# A nanobody at the surface of a DUF3718 protein

The starting design was a 122-residue nanobody modelled against a DUF3718 domain-containing protein from Alteromonadaceae, with all three binding loops (CDRs) touching the target. Structures and outcomes alike came from computation, and none was measured experimentally. Numbering runs sequentially along each chain, following no antibody scheme.

Target sequence: MLKIVKTSLVIATATLAFTGTAHANVEEALANICNIVTADDKGELRKKIRSVESDYRLKLHDYYSGISCNGQSLIRTAIENNAVEVGTLLVKKMPSKELQAPEKDGKTLQAWISENGHQSHAIASVLEGRL

Starting nanobody: EVQLQASGGGFVQPGGSLRLSCAASGANNIVYSSGWFRQAPGKEREFVSAIIDYYGTTHYYADSVKGRFTISRDNSKNTVYLQMNSLRAEDTATYYCAWFLLLGGRVYRVYWGQGTQVTVSS

Backbone model:
Amino acid sequence: MLKIVKTSLVIATATLAFTGTAHANVEEALANICNIVTADDKGELRKKIRSVESDYRLKLHDYYSGISCNGQSLIRTAIENNAVEVGTLLVKKMPSKELQAPEKDGKTLQAWISENGHQSHAIASVLEGRL
Amino acid sequence: EVQLQASGGGFVQPGGSLRLSCAASGANNIVYSSGWFRQAPGKEREFVSAIIDYYGTTHYYADSVKGRFTISRDNSKNTVYLQMNSLRAEDTATYYCAWFLLLGGRVYRVYWGQGTQVTVSS
């Protein structure tokens, strides 16, 4: 509650303060994650998560919802691409509360999995263990 | 780089309605927050409305526009809208859309549209 009210105030002051600010490197760092997930490259994903935390003080849950791979979240992308290694890593690193939250389309991961026939997917089994 | 194209401004009588649109290109797998700001001649740019959470469900409005303006977003078109109803002379301003990267409570980047003029007069 307090964070939501303060977020509105922070946006108003930050837009006045940050016009022309050179923070473009975080955009570049995050934009590449879709390719890493699609390739199922767990080692590169770990490296990226560590570098984003080191460089920008951002944990996975801070930017997970700020990335959309062809309209899909990172975990949905991993399921759709059968990227079991990165999908398992993502599910294990995300807080349980965030894994249960509705995503951009208003559906939880669990609801989306059921609706799209992914109930037997290895990543879905890992998700079940985190709920 | 994100590029913004704002449109929908115009001349309207008091009590009328306008709908502003702001289309973005170049977002490159990044989900941005979106908002509207306005600036009347001789005044500082002021906040109007924003969609700021990662899920796009939290909407904020300046007190002066609550109940009259509605912000919305179509993610399939990368477009944010401002529906302006019950317009008043004091709503006359240049309206600017902004797309901004808000992560972990901090703003990392802001992109501004060119602005679109709204004039409310008899």
């Amino acid at each position: 509650m307090l964070k939501i009210v303060k977020t509105s105030l922070v946006i108003a002051t930050a837009t006045l303060a940050f016009t022309g600010t050179a923070h473009a490197n975080v955009e570049e760092a995050l934009a590449n994650i879709c390719n890493i997930v699609t390739a199922d490259d767990k080692g590169e994903l770990r490296k990226k998560i560590r570098s984003v935390e080191s460089d920008y003080r951002l944990k996975l849950h801070d930017y997970y919802s700020g990335i959309s791979c062809n309209g899909q979240s990172l975990i949905r992308t991993a399921i759709e691409n059968n990227a079991v290694e990165v999908g398992t890593l993502l599910v294990k690193k995300m807080p349980s509360k965030e894994l249960q939250a509705p995503e951009k389309d208003g559906k939880t991961l669990q609801a989306w999995i059921s609706e799209n026939g992914h109930q037997s997917h290895a990543i879905a089994s890992v998700l079940e263990g985190r709920l | 780089e994100v590029q913004l194209q704002a449109s929908g401004g115009g001349f309207v009588q008091p009590g009328g309605s306008l709908r502003l649109s702001c289309a973005a290109s170049g977002a490159n797998n990044i989900v941005y927050s979106s908002g509207w700001f306005r600036q009347a001649p001789g005044k500082e740019r002021e906040f109007v409305s924003a969609i700021i959470d990662y899920y796009g469900t939290t909407h904020y409005y300046a007190d002066s526009v609550k109940g009259r303006f509605t912000i919305s977003r179509d993610n399939s078109k990368n477009t944010v809208y401002l529906q302006m109803n019950s317009l008043r002379a004091e709503d006359t301003a240049t309206y600017y859309c902004a797309w901004f990267l808000l992560l972990g409570g901090r703003v990392y980047r802001v992109y501004w549209g060119q602005g679109t003029q709204v004039t409310v007069s008899s």

CDR1 paired its backbone with target G66 and S68, while CDR2 reached target I11, S65, P102 and E103. CDR3 laid L103 and Y108 against a largely hydrophobic surface that included target V26, L58 and Y63. Binder Y32 and Y111 both hydrogen-bonded to target E27. Each round applied several edits together to the current lead, the best design up to that point.

## The target loop from S65 to S68

Round 1 introduced N29->I + G104->L + Y111->E, and predicted affinity decreased sharply. The variant could not be placed reliably, so only the old contacts offered clues. Isoleucine could not reproduce the side-chain hydrogen bond from binder N29 to the backbone of target A31. Glutamate at 111 would also have put a negative charge beside target E27, a plausible source of repulsion.

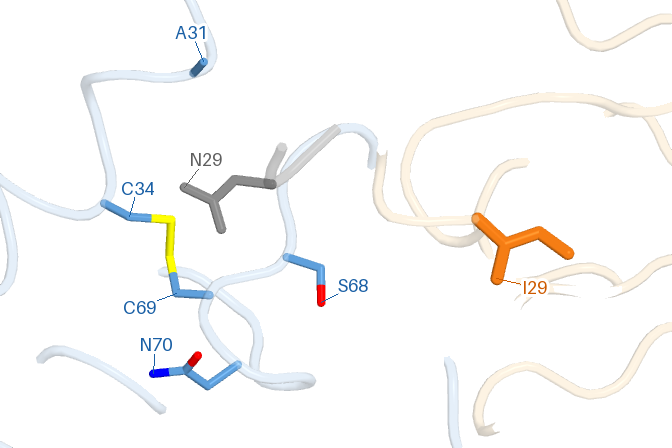
N29->I laid onto the earlier pose, with the old side chain gray, the new one orange and target residues, including A31, C34 and S68, blue. Here and below, any dashes link polar atoms that lie close in one sampled model; only those that persist from model to model count as bonds in the text.

With V31->T + Y54->S + V110->L in round 2, the nanobody was predicted to bind far worse. Binder V31 had rested against target G66, I67 and S68, Y54 against target S65, and V110 against target T15 and F18. No dependable pose emerged, but a more polar residue at 31 and a smaller one at 54 may have weakened packing along the loop.

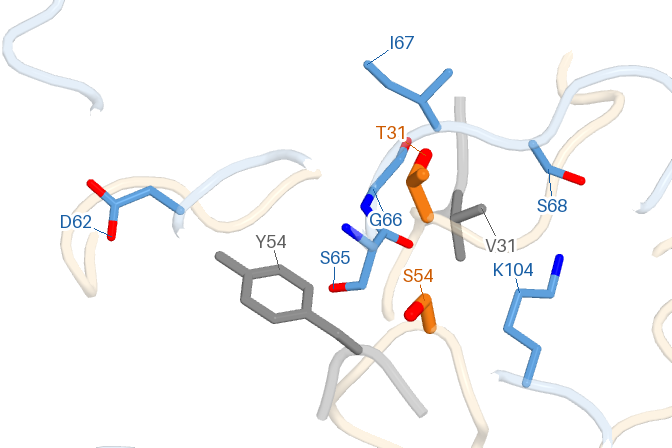
V31->T + Y54->S laid onto the earlier pose, beside target S65, G66, I67 and S68.

## The acidic residues E98 and E27 of the target

Round 3 combined Y55->K + R109->S; the modelled interface improved, and this variant became the current lead. The pose shifted. Whereas binder Y55 had lain against target P102 and E103, K55 formed a salt bridge with target E98. Binder S109 hydrogen-bonded to target E27, which the arginine had only leaned against despite its complementary charge. Either new polar interaction could have contributed.

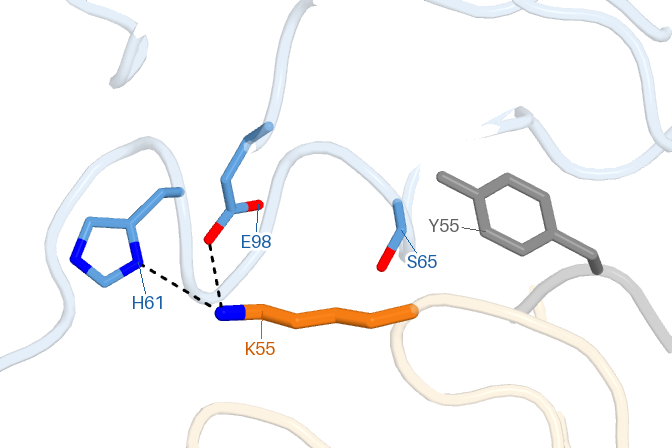
Y55->K near target H61, S65 and E98, with the old binder laid onto the new pose.

After L101->K + Y111->K in round 4, the modelled interface deteriorated severely. Both original residues had packed against target E27, with Y111 also hydrogen-bonding to it, and the variant had no trustworthy placement. Lysines might seem natural partners for a glutamate, but charge apparently could not replace the fit of the leucine and tyrosine.

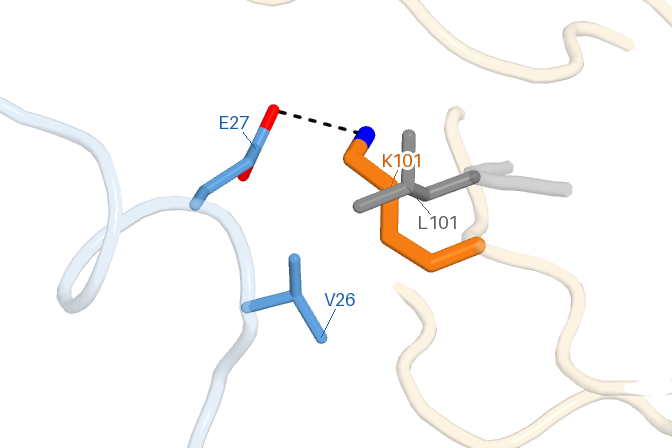
L101->K beside target V26 and E27.

## CDR3 and the surface around target L58

The round 5 variant, N29->Y + G104->F + Y108->P, was predicted to bind worse. It adopted a different pose, in which binder Y29 had no stable partner. Binder F104 lay against target E27, L30 and I67, whereas the glycine had grazed target L58 and D62. P108 met target Y63, S65 and G66 instead of H23, V26 and L58. Removing the aromatic ring and constraining the backbone with proline may have encouraged this rearrangement.

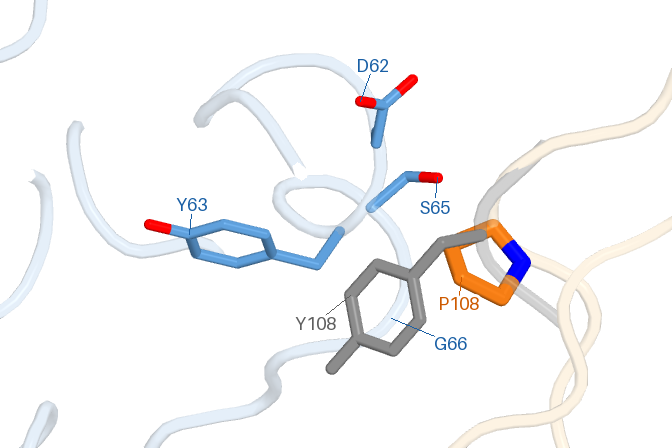
Y108->P among target D62, Y63, S65 and G66, with the old binder laid onto the new pose.

Round 6, L103->S + R106->M + Y108->R, brought a large decrease in predicted affinity. Binder R106 had only brushed target Y56, but L103 and Y108 had both covered target L58 and nearby side chains. A small polar residue and a charged one probably suited that hydrophobic surface poorly, although the pose was too uncertain to confirm this.

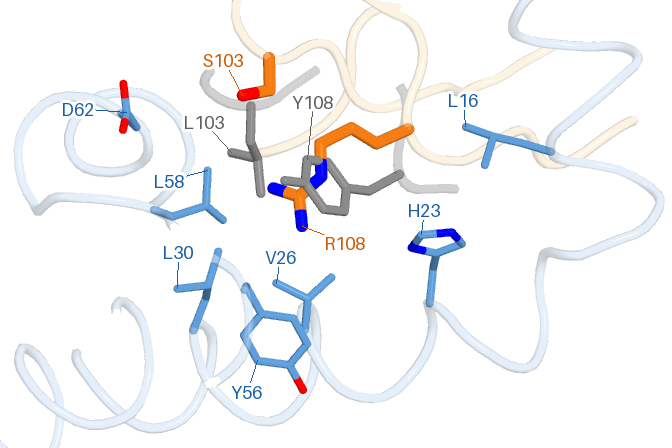
L103->S + Y108->R laid onto the earlier pose, near target H23, V26, Y56 and L58.

## Polar contacts and neighbouring packing across the CDRs

In round 7, K55->R + F100->Y + Y111->L caused the modelled interface to deteriorate. In a shifted pose, binder R55 hydrogen-bonded to the backbone of target P102, and the salt bridge with target E98 disappeared although the positive charge remained. L111 lost the tyrosine's hold on target E27. New packing of binder Y100 on target I11, and of V107 on target A14, apparently did not compensate.

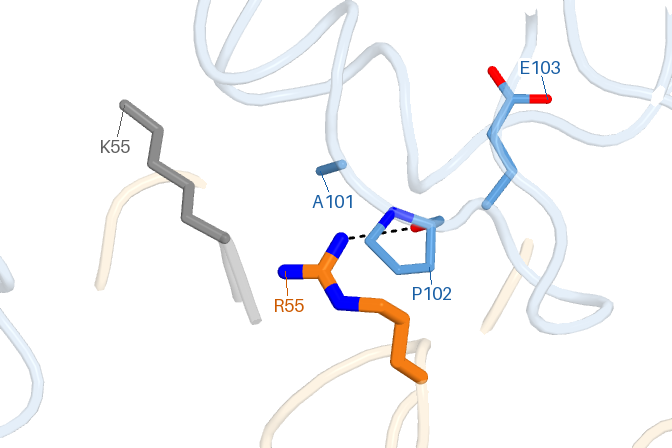
K55->R beside target A101, P102 and E103, with the old binder laid onto the new pose.

Round 8 made V31->W + S109->Q, and the design was predicted to bind much worse. Binder V31 had fitted against target G66, I67, S68 and K104, while S109 had hydrogen-bonded to target E27. Both replacements were larger, so crowding was a reasonable explanation, though there was no reliable structure in which to see it.

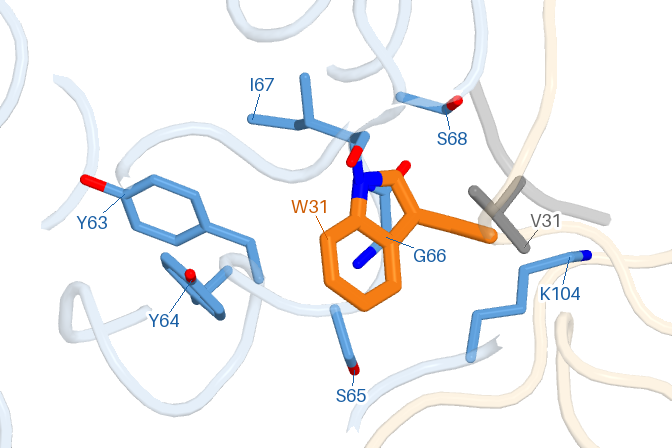
V31->W laid onto the earlier pose, with target Y63 through S68 and K104.

Under Y32->R + T57->A + Y108->S in round 9, predicted affinity fell steeply. No convincing pose was found. Binder T57 had lacked a lasting contact, so the likelier causes were the loss of Y32 from target E27 and of the Y108 ring from target H23, V26 and L58.

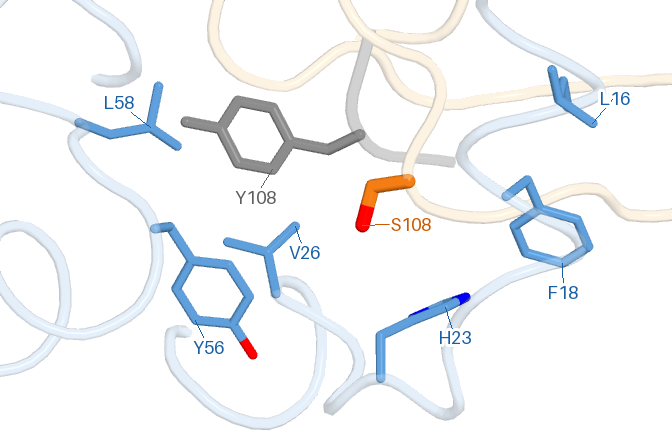
Y108->S near target H23, V26, Y56 and L58.

## The target's N-terminal helices and their surroundings

Round 10 applied I30->L + T57->I + V110->E, and predicted affinity increased, making this the current lead. The leucine kept the isoleucine's contact with target L30 and also reached target E27. Binder I57 found no steady partner, and E110 merely skimmed target A12, whereas valine had packed against target T13 and L16. Elsewhere, binder I52 gained target V5 and K55 hydrogen-bonded to the backbone of target H61, while Y32 lost its packing on target E27. The benefit may have been spread over these small adjustments.

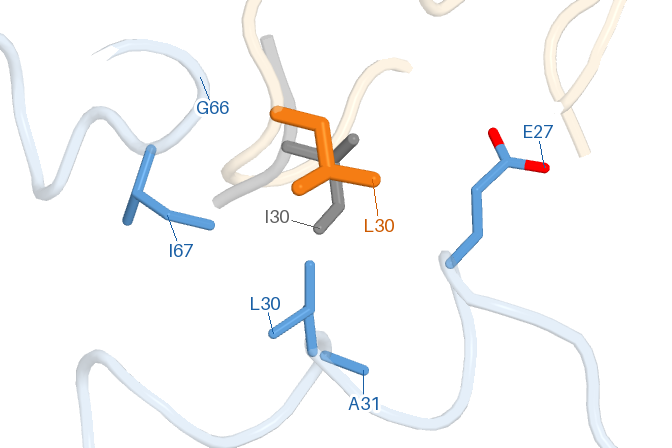
I30->L among target E27, L30, A31, G66 and I67.

The edits of round 11 were N28->H + K55->N + R106->D, and the modelled interface deteriorated markedly. Binder H28 packed against target E27, but neither N55 nor D106 held a contact. The lysine's salt bridge with target E98 and hydrogen bonds to target H61 and S65 were gone. The nanobody shifted from target L2, V5 and K6 toward I11, A14 and T15, suggesting that K55 had helped to fix its position.

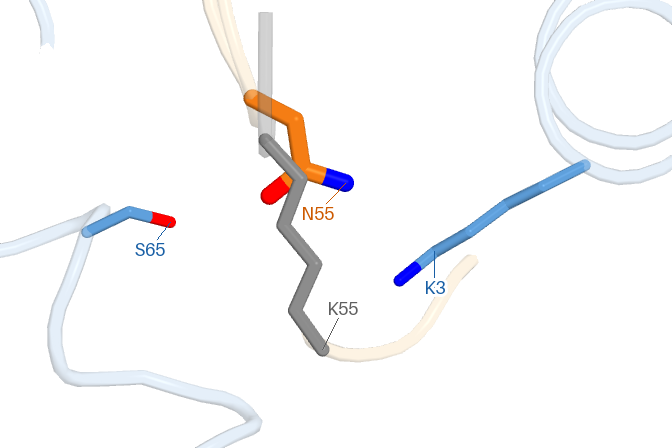
K55->N with target K3 and S65, the old binder laid onto the new pose.

Carrying F100->I + L101->Y + V107->N, the round 12 design was predicted to bind far worse. Binder F100 had touched target L9 and L101 had touched target E27, while V107 had no persistent contact. Changing the shapes of adjacent packing residues may have disturbed CDR3, but without a credible pose the cause remained open.

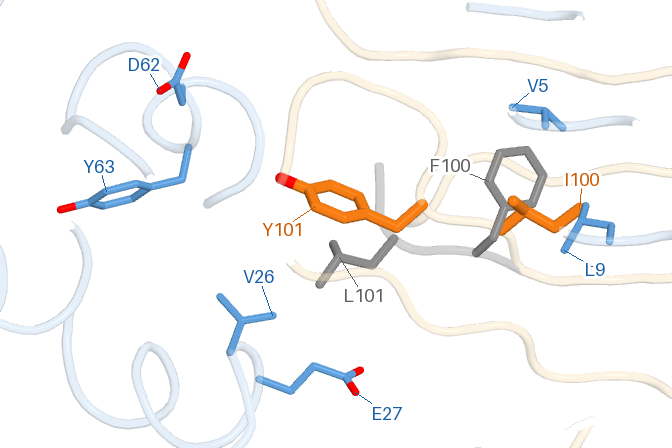
F100->I + L101->Y laid onto the earlier pose, near target V5, L9, V26 and E27.

## CDR1 and CDR3 along the target helix from H23 to C34

Round 13 introduced N28->G + G56->I + Y108->W, which improved the modelled interface and became the current lead. Neither G28 nor I56 of the binder engaged the target steadily. W108 retained the packing against target V26, Y56 and L58, lost the tyrosine's hydrogen bond to the Y56 backbone, and bonded through its own backbone to target H23. Binder V31 regained target S68, I57 reached target K104, and G104 paired its backbone with that of target D62. The larger ring may have filled the hydrophobic patch better, although the other edits could have helped by reshaping their loops.

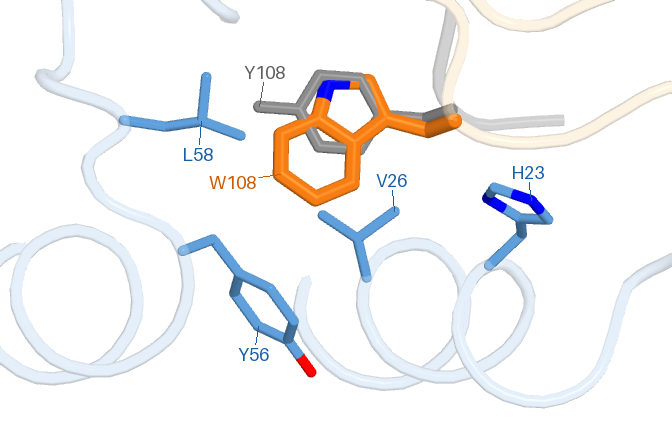
Y108->W against target H23, V26, Y56 and L58.

In round 14, N29->D + G104->R + S109->T left predicted affinity essentially unchanged, and the current lead was retained. Binder D29 preserved the contacts with target C34 and S68, and T109 still hydrogen-bonded to target E27. R104 reached the backbone of target R57 and rested on target L58 and D62. These gains were perhaps offset by the loss of backbone bonds to target D62 and S65 and of binder L101's packing on target E27.

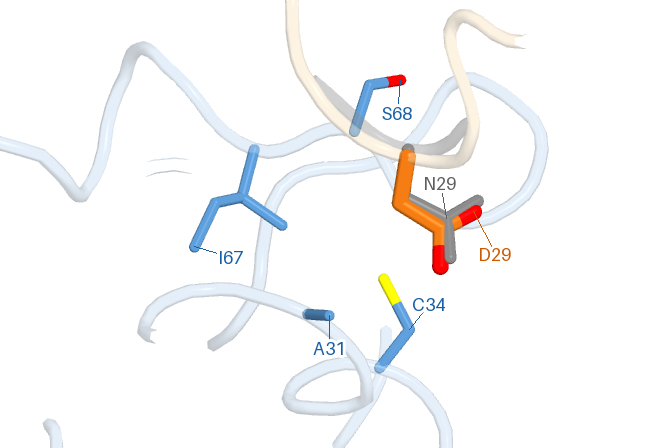
N29->D beside target A31, C34, I67 and S68.

Round 15 paired L30->Y + V107->T, and predicted affinity decreased greatly. The binder's L30 had nestled against target E27 and L30, and V107 against target S8. Tyrosine may have been too bulky for a site that accepted isoleucine and leucine, but the variant's placement was unresolved.

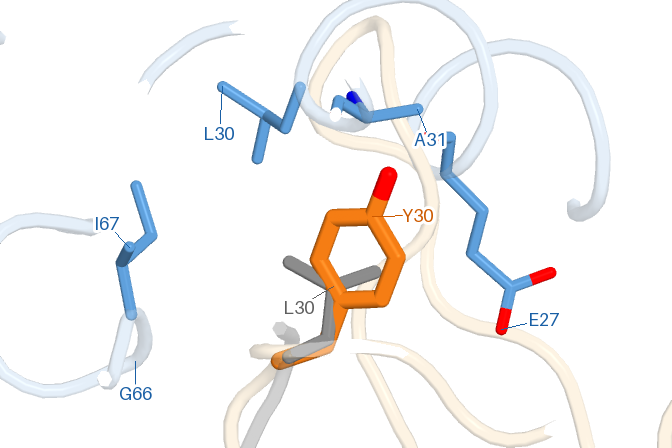
L30->Y laid onto the earlier pose, among target E27, L30, A31, G66 and I67.

## The interface as a whole

The best design overall came from round 13 and was predicted to bind far better than the start, with a confidently modelled interface. It carried N28->G + I30->L + Y55->K + G56->I + T57->I + Y108->W + R109->S + V110->E.

Final nanobody: EVQLQASGGGFVQPGGSLRLSCAASGAGNLVYSSGWFRQAPGKEREFVSAIIDYKIITHYYADSVKGRFTISRDNSKNTVYLQMNSLRAEDTATYYCAWFLLLGGRVWSEYWGQGTQVTVSS

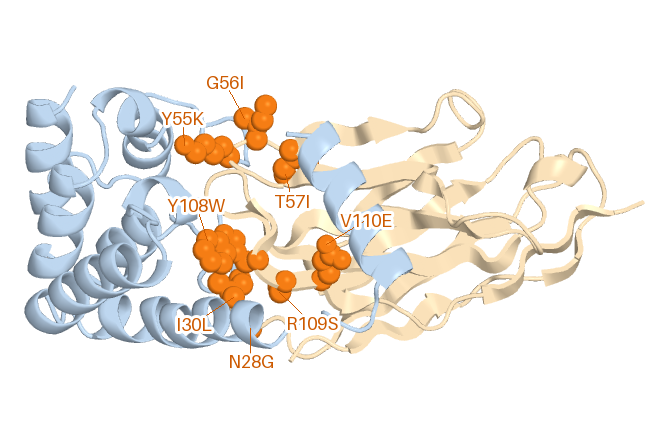
The whole final complex, with the target pale blue, the binder pale orange and side chains that differ from the start as orange spheres.

Although no edit was tested alone, the predictions favored a consistent pattern. The patch around target V26, Y56 and L58 suited a large aromatic residue at binder position 108, supported by leucine at 103. Target E27 suited neutral hydrogen-bond donors, namely tyrosines at 32 and 111 and serine or threonine at 109, with leucine at 101 alongside. Lysine at 55 supplied the salt bridge to target E98, and phenylalanine at 100 covered target V5 and L9. CDR1 fared best with asparagine or aspartate at 29, an aliphatic residue at 30 and valine at 31, preserving its backbone pairing with target G66 and S68.

The predictions disfavored variants with bulky rings at binder positions 29 to 31, a non-aromatic residue at 108, a substitute for lysine at 55, or charged residues in place of the tyrosines facing target E27.